User: The target is a DsrE family protein from Nitrospirota. Where does this 74-residue minibinder sit on it?

Target: MKKVLVLIQDGPFNTIRSSEGFRMTMGLSLADNEVSLLLMGDGVFNLLPLRAETIGQPSIQTYLEYFPKVRVQLYAEAGALADRGVQSLSEGVKRISHQEAFQLVSAAEVVIPFR

Starting binder: MSEKETFKEMLKIAAKVNNFNGLDFAPKDLDEETIKEMPFTKEFLIDMILGIKDAIEFAGGDPSEIEELLKEVQ

Predicted complex (target, then binder):
Amino acid sequence: MKKVLVLIQDGPFNTIRSSEGFRMTMGLSLADNEVSLLLMGDGVFNLLPLRAETIGQPSIQTYLEYFPKVRVQLYAEAGALADRGVQSLSEGVKRISHQEAFQLVSAAEVVIPFR
Amino acid sequence: MSEKETFKEMLKIAAKVNNFNGLDFAPKDLDEETIKEMPFTKEFLIDMILGIKDAIEFAGGDPSEIEELLKEVQ
Repeated sequence: MKKVLVLIQDGPFNTIRSSEGFRMTMGLSLADNEVSLLLMGDGVFNLLPLRAETIGQPSIQTYLEYFPKVRVQLYAEAGALADRGVQSLSEGVKRISHQEAFQLVSAAEVVIPFR
Repeated sequence: MSEKETFKEMLKIAAKVNNFNGLDFAPKDLDEETIKEMPFTKEFLIDMILGIKDAIEFAGGDPSEIEELLKEVQ
């Protein structure tokens, strides 16, 4: 078992990077890892409801339903949320401070960044 | 092969991967009730397979078997 942090810093419209991050998190969660997903910067835009045909991937709601079943913790950095007007969080998303986000990165054995 | 059987085969393939760079590919012990409740659409299953493939590649492992499974699902 490894303590893994997947870090997403891009929104759903910029590149395939955000979709690769969610996909990596889901794949790693099926193996015996302790996986956390941290949304920072524009990454918090992935929490917004999107048309499925816009991104061609499972909806954010599908991931939010799945992650608790496989014990993935989803975090969103509070400053990024406030700066972008993403204030309402679905159940299963934990709002954390910048300092708490730094502590998550520092405590992780493996960090996988997706810009 | 059913979606549930494909999911289990995916986990068996991952379990054979050499553990480079600190990732663990041993299958998570998921009970049948948890597996039964998973949203096994074809789209979601392909996304799971791609996620495992990406993790294997990140770890420096051989993705050949997971790629063969992907072909069977598509």

Expert: It covers a hydrophobic, mostly helical patch around target M26, L28, L30 and Y66, bordered by R23, K69 and loops carrying M1, D32 and N33. All structures and binding outcomes here are computed predictions, not measurements.

User: The first step changes the binder: L to F at position 23 and F to M at position 44. What happens?

Expert: L23 rests on target L28 and V110, and F44 on target M26, P58, T62 and Y66. The pair is predicted to be beneficial and becomes the current lead. F23 adds target I112 and M44 adds target Y63, so either may fill out the packing.

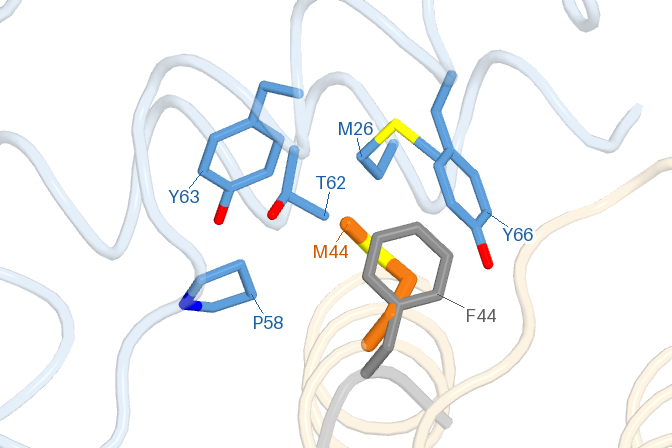
F to M at position 44, with the old side chain gray, the new one orange, and target M26, P58, Y63 and Y66 blue. Each close-up shows one of several predicted models, with close polar atoms joined by dashes; the description keeps to bonds found in a majority of the models.

User: What about D to K at position 24 and A to S at position 26?

Expert: D24 hydrogen-bonds to target M1 and N33, close to the target's like-charged D32, whose backbone pairs with binder A26. The step is predicted to be neutral, so the lead stays. Relief of charge repulsion may offset the lost hydrogen bonds to target M1 and D32.

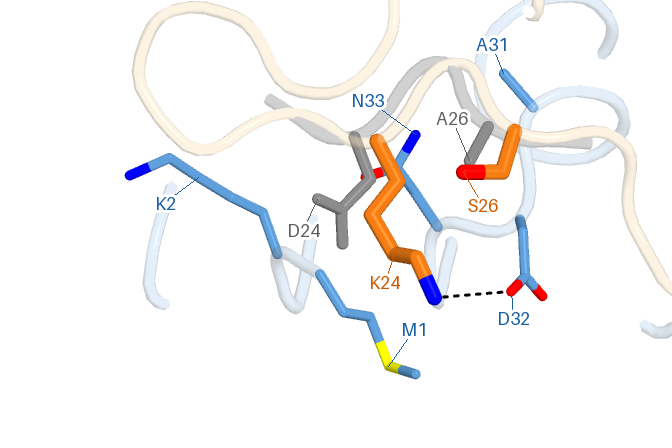
D to K at position 24 and A to S at position 26, beside target M1, D32 and N33.

User: And E to A at position 37 with M to K at position 44?

Expert: E37 grazes target K69, while M44 lies among target M26, Y63 and Y66. This is a far poorer predicted binder than the lead, with no reliable placement. Burying a lysine's charge in that hydrophobic patch is a plausible cause.

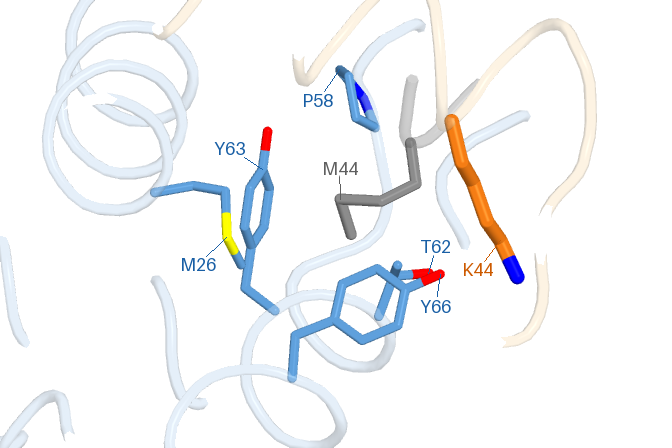
M to K at position 44, among target M26, Y63 and Y66.

User: D to K at position 24, L to K at position 50 and G to A at position 51?

Expert: D24 bonds to target M1, L50 leans on target R23, and G51 skims target M24 and G27. The set is predicted to be very damaging, leaving the pose uncertain. K24 appears in an earlier tolerated pair, so I suspect repulsion between K50 and target R23, or crowding by A51.

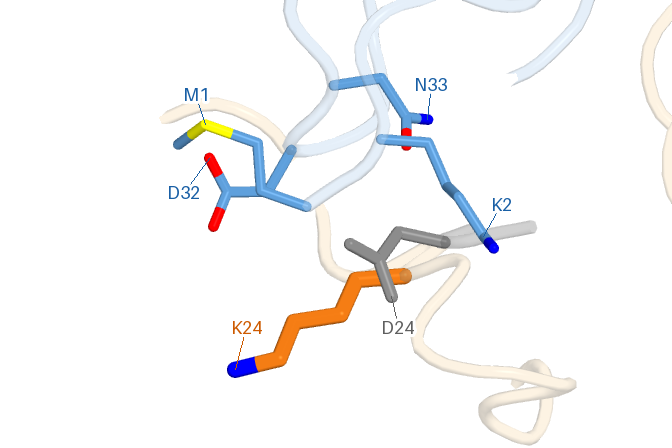
D to K at position 24, near target M1, D32 and N33.

User: How about E to D at position 37, M to R at position 38 and P to V at position 39?

Expert: E37 brushes target K69, and M38 and P39 both contact target Y66. The modelled interaction gets much weaker, and no dependable pose emerges. The loop may lose its fit around that tyrosine.

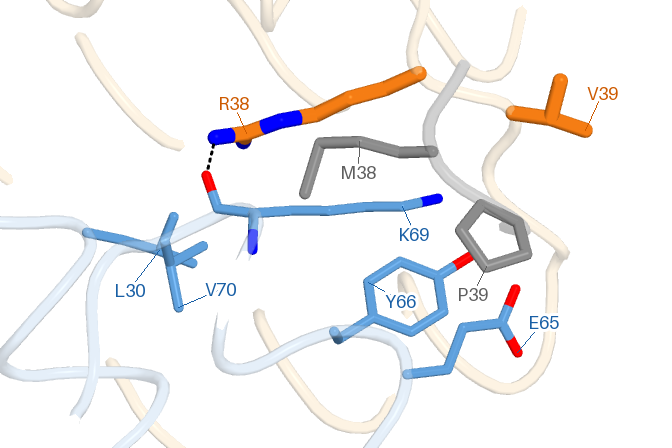
M to R at position 38 and P to V at position 39, near target Y66 and K69.

User: F to M at position 7, P to H at position 39 and G to Y at position 51?

Expert: F7 covers target L30, P39 meets target Y66, and G51 lies near target G27. Together these are predicted to diminish binding sharply. The placement is unreliable, but tyrosine may need room that glycine's position lacks.

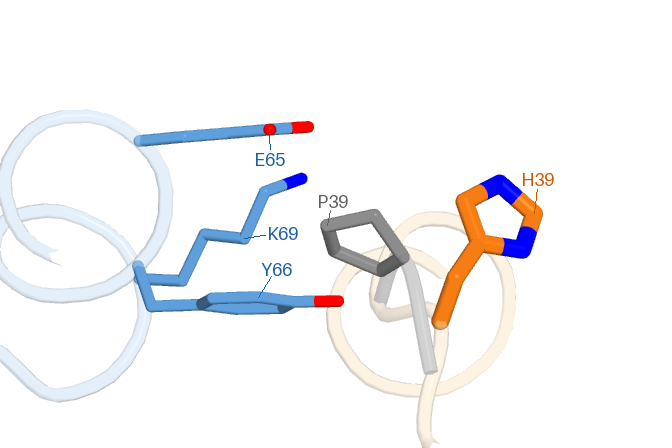
P to H at position 39, beside target E65, Y66 and K69.

User: What of L to F at position 11 and E to W at position 43?

Expert: L11 only grazes target L30, as E43 does target P58. The result is a much poorer predicted binder without a trustworthy pose. Such light contacts hardly explain it, though added bulk might.

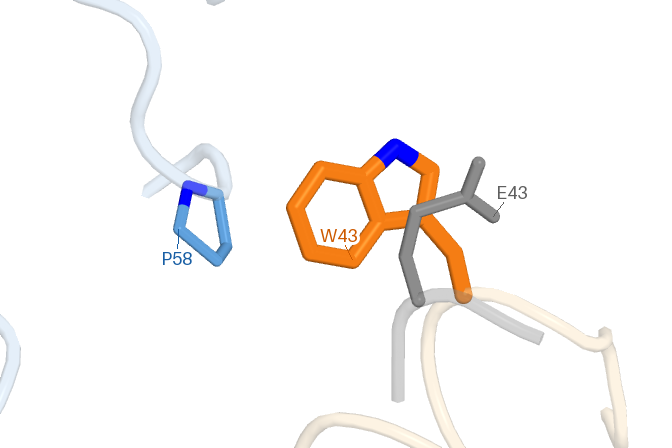
E to W at position 43, beside target P58.

User: F to S at position 25 and P to N at position 39?

Expert: F25 skims target A31, while P39 rests on target Y66 and bonds to it through the backbone. The pair is predicted to be advantageous and joins the current lead. N39 keeps that bond. Binder L11 now reaches target L30, and binder A14 and V17 reach target A31, although binder F23 leaves target L28 and V110. The first helix may sit more snugly.

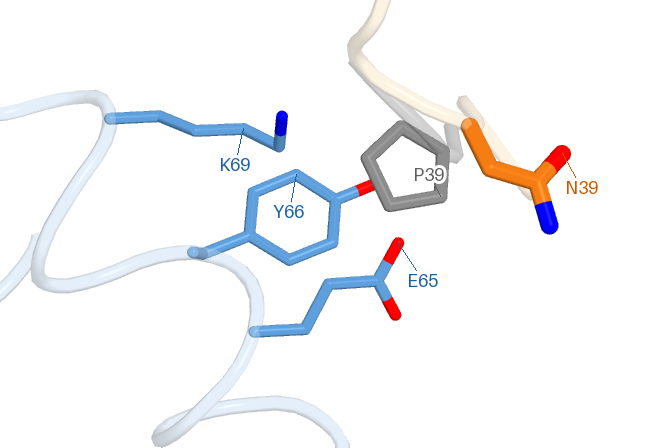
P to N at position 39, beside target E65, Y66 and K69.

User: L to F at position 11, I to L at position 52 and F to Y at position 58?

Expert: L11 and I52 touch target L30, and F58 spans target M24, V110 and I112. The modelled interaction gets weaker, so the lead stands. The pose shifts and Y58 retains only target I112, perhaps because its hydroxyl suits that nonpolar surface poorly.

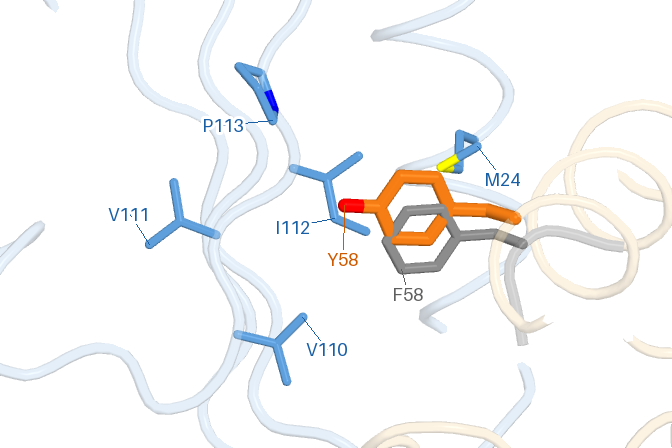
F to Y at position 58, near target M24, V110 and I112.

User: What about N to D at position 18, N to K at position 21 and K to L at position 28?

Expert: N18 hydrogen-bonds to target D32 and N33, N21 brushes target K2, and K28 bonds to the backbone of target S29 and V70. The step is predicted to be strongly deleterious. D18 and K21 make no lasting contact, and L28 holds only target L30. Losing the polar anchors probably contributes.

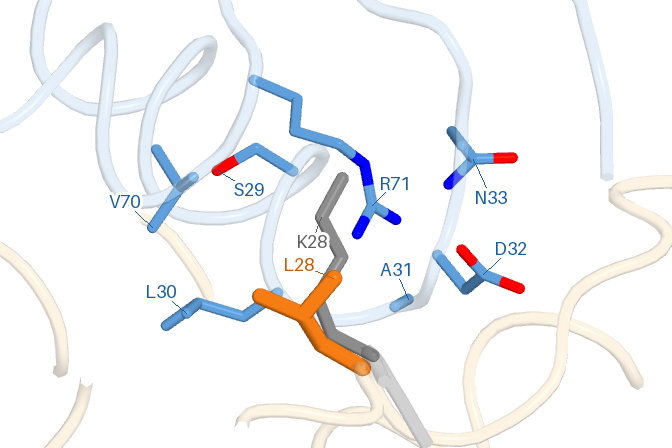
K to L at position 28, near target S29, L30 and V70.

User: L to H at position 30 and E to K at position 43?

Expert: The binder's own L30 lightly touches target K69 and R71, and E43 skims target G56 through P58. Predicted binding falls steeply, with no credible pose. These marginal contacts leave the cause unclear.

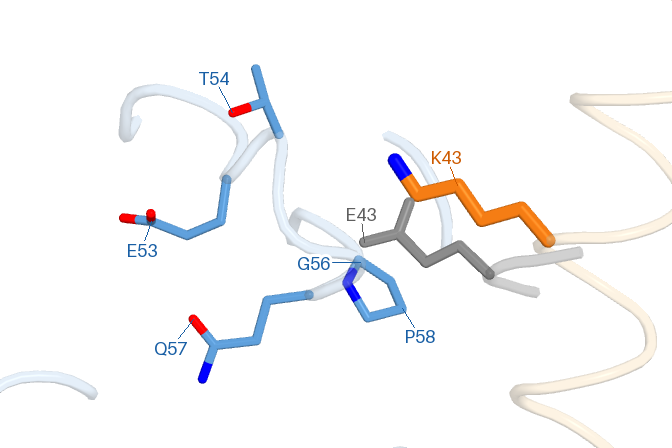
E to K at position 43, near target G56, Q57 and P58.

User: And V to Q at position 17 with N to L at position 18?

Expert: V17 sits on target A31, and N18 bonds to target D32 and N33. This is a far poorer predicted binder. L18 finds target L28, but Q17 has no stable partner, and binder F7 and A14 lose their packing. The first helix may be unseated.

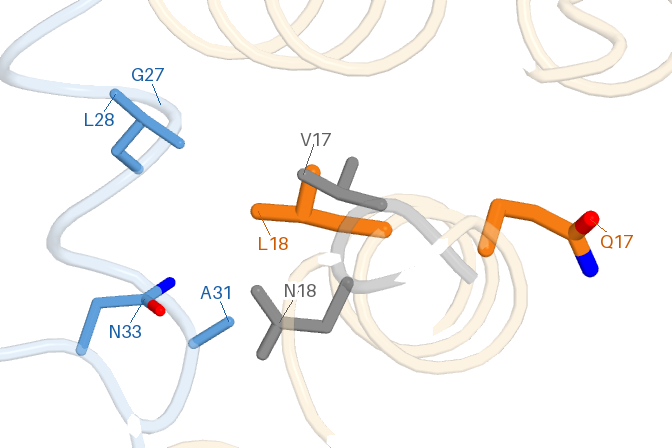
V to Q at position 17 and N to L at position 18, near target L28 and A31, with the old binder overlaid on the new pose.

User: L to V at position 11 and K to W at position 28?

Expert: L11 meets target L30, and K28 ties into the backbone of target S29 and V70. The pair is predicted to be severely damaging, and its pose is unresolved. Tryptophan probably cannot reproduce the bonds of lysine's slender, amine-tipped chain.

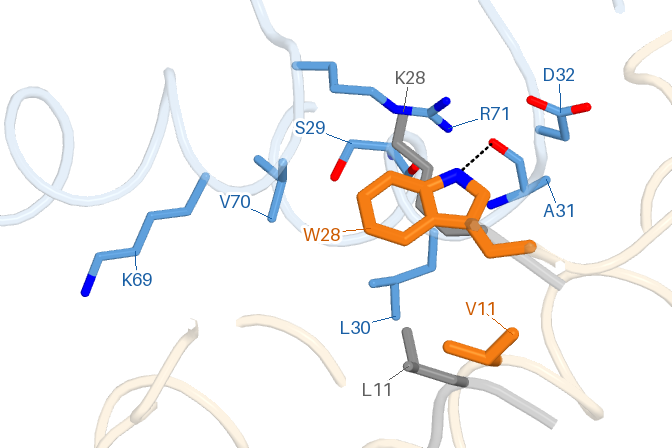
L to V at position 11 and K to W at position 28, near target S29, L30 and V70.

User: F to M at position 40 and D to Q at position 47?

Expert: F40 grazes target Y66, while D47 lies against target R23 and P58 and hydrogen-bonds to target Y63. The modelled interaction gets far weaker. M40 settles on target Y66, but Q47 keeps only target P58, suggesting that an acid matters beside the arginine.

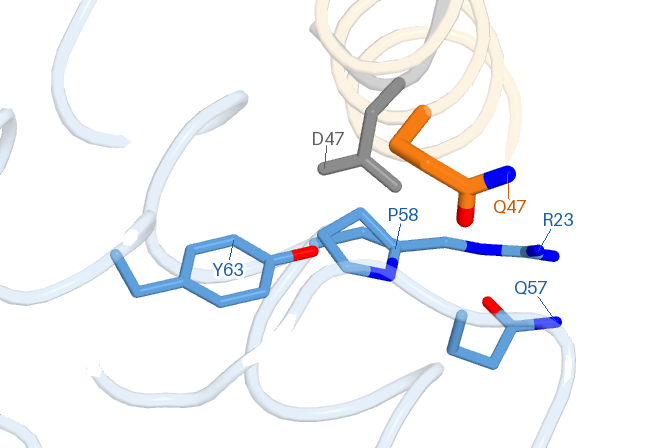
D to Q at position 47, beside target R23, P58 and Y63.

User: How about E to K at position 9, F to R at position 20 and P to E at position 27?

Expert: E9 has no regular target partner, F20 rests on target L28, and P27 brushes target D32. The trio is predicted to boost binding and becomes the current lead. K9 and R20 make no stable contact and E27 stays marginal. Binder M44 regains target Y63, but the contacts do not really explain the gain.

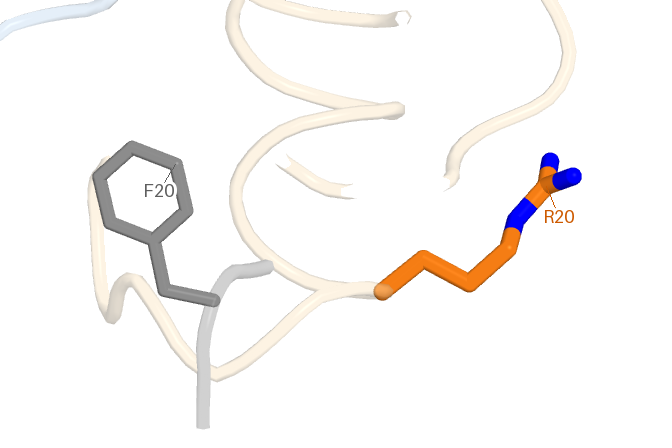
F to R at position 20, with the old binder overlaid on the new pose and no target residue near enough to draw.

User: L to V at position 11 and D to E at position 47?

Expert: L11 touches target L30, and D47 engages target R23, P58 and Y63. The combination is predicted to be highly deleterious. V11 keeps its contact, while E47 loses target R23 and Y63. That loss may be responsible, though neither change is tested alone.

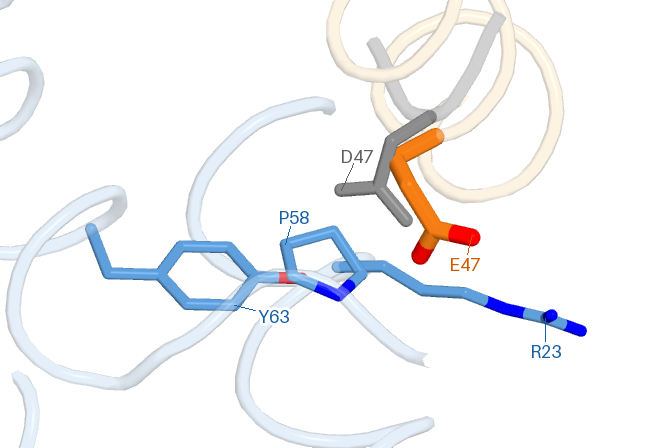
D to E at position 47, beside target R23, P58 and Y63.

User: A to Y at position 26, E to R at position 27 and E to W at position 37?

Expert: A26 and E27 skim target D32, and E37 forms a salt bridge with target K69. This is a much poorer predicted binder. The bridge disappears, and R27 takes over binder K28's bonds to target S29 and V70. Either disruption could be costly.

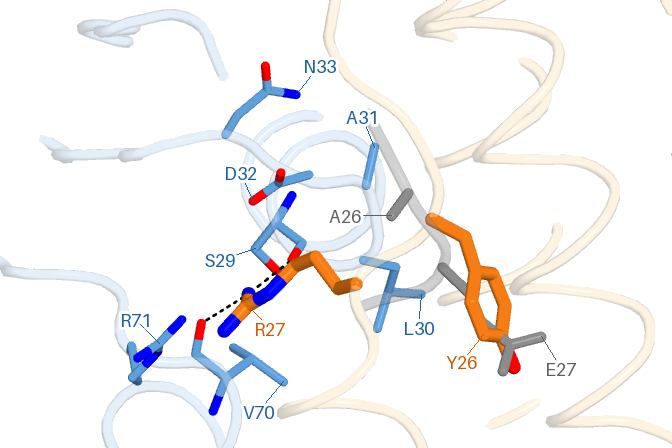
A to Y at position 26 and E to R at position 27, near target S29, D32 and V70.

User: What of S to I at position 25 and D to R at position 54?

Expert: S25 contacts target D32, and D54 pairs with target R23. The changes are predicted to diminish binding greatly. I25 moves to target A31 and R54 bridges to target E20, which may not repay placing a positive charge near target R23.

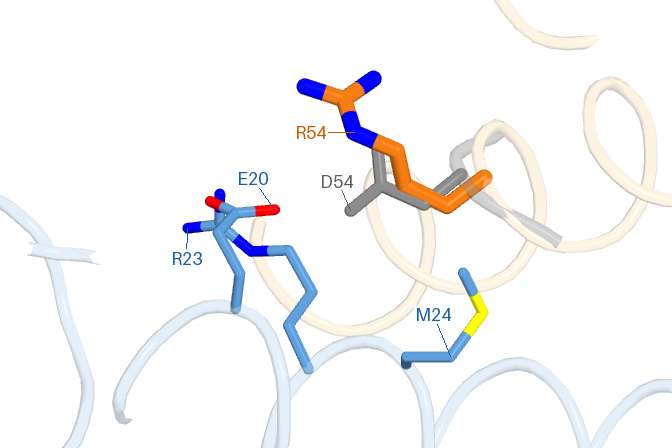
D to R at position 54, near target E20, R23 and M24.

User: N to L at position 18, A to S at position 26 and D to E at position 47?

Expert: N18 bonds to target A31, A26 grazes target D32, and D47 engages target R23, P58 and Y63. The modelled interaction gets stronger, making this the current lead. L18 packs against target L28, S26 makes backbone bonds with target D32, and E47 here keeps all three partners. Each change also appears in an earlier step that is not kept, so their value seems to depend on the surrounding sequence.

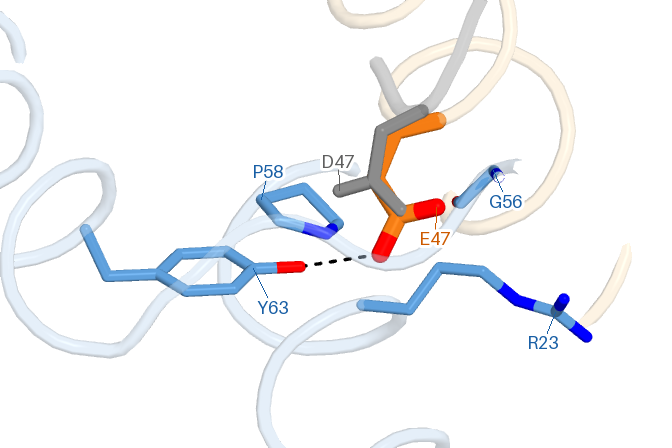
D to E at position 47, near target R23, G56, P58 and Y63.

User: Which design is best overall?

Expert: That lead, a far better predicted binder than the start, with a confidently modelled interface. It carries forward K9, L18, R20, F23, S25, S26, E27, N39, M44 and E47.

Its sequence: MSEKETFKKMLKIAAKVLNRNGFDSSEKDLDEETIKEMNFTKEMLIEMILGIKDAIEFAGGDPSEIEELLKEVQ

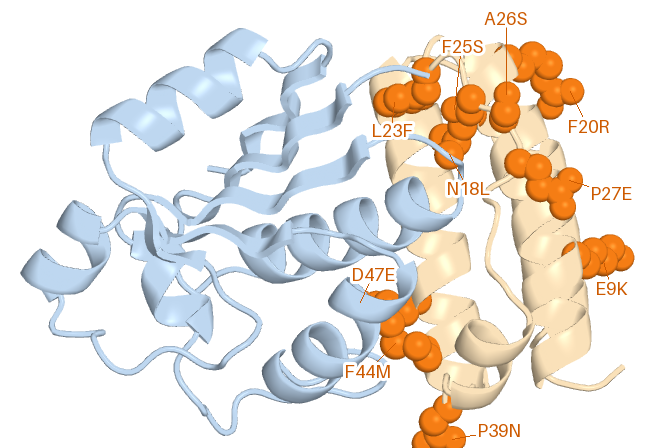
The whole final complex, target pale blue and binder pale orange, with side chains that differ from the start as orange spheres.

User: So what does this target want from a binder?

Expert: The predictions favor a hydrophobic center: binder F7, M10, L11, A14, M48 and I52 around target L30, binder L18, F23 and A55 on target L28, binder M38 and M44 on target Y66, and binder F58 on target I112. At the rim they favor acids at binder positions 47 and 54 beside target R23, a lysine at 28 reaching the target backbone, and a loop at 22 to 26 that hydrogen-bonds to target M1, K2, D32 and N33.

Because the changes come in groups, individual blame is tentative. Still, the predictions disfavor designs with positive charge at binder positions 44, 50 or 54, a neutral amide at 47, a hydrophobic replacement for K28, or anything larger than glycine at 51.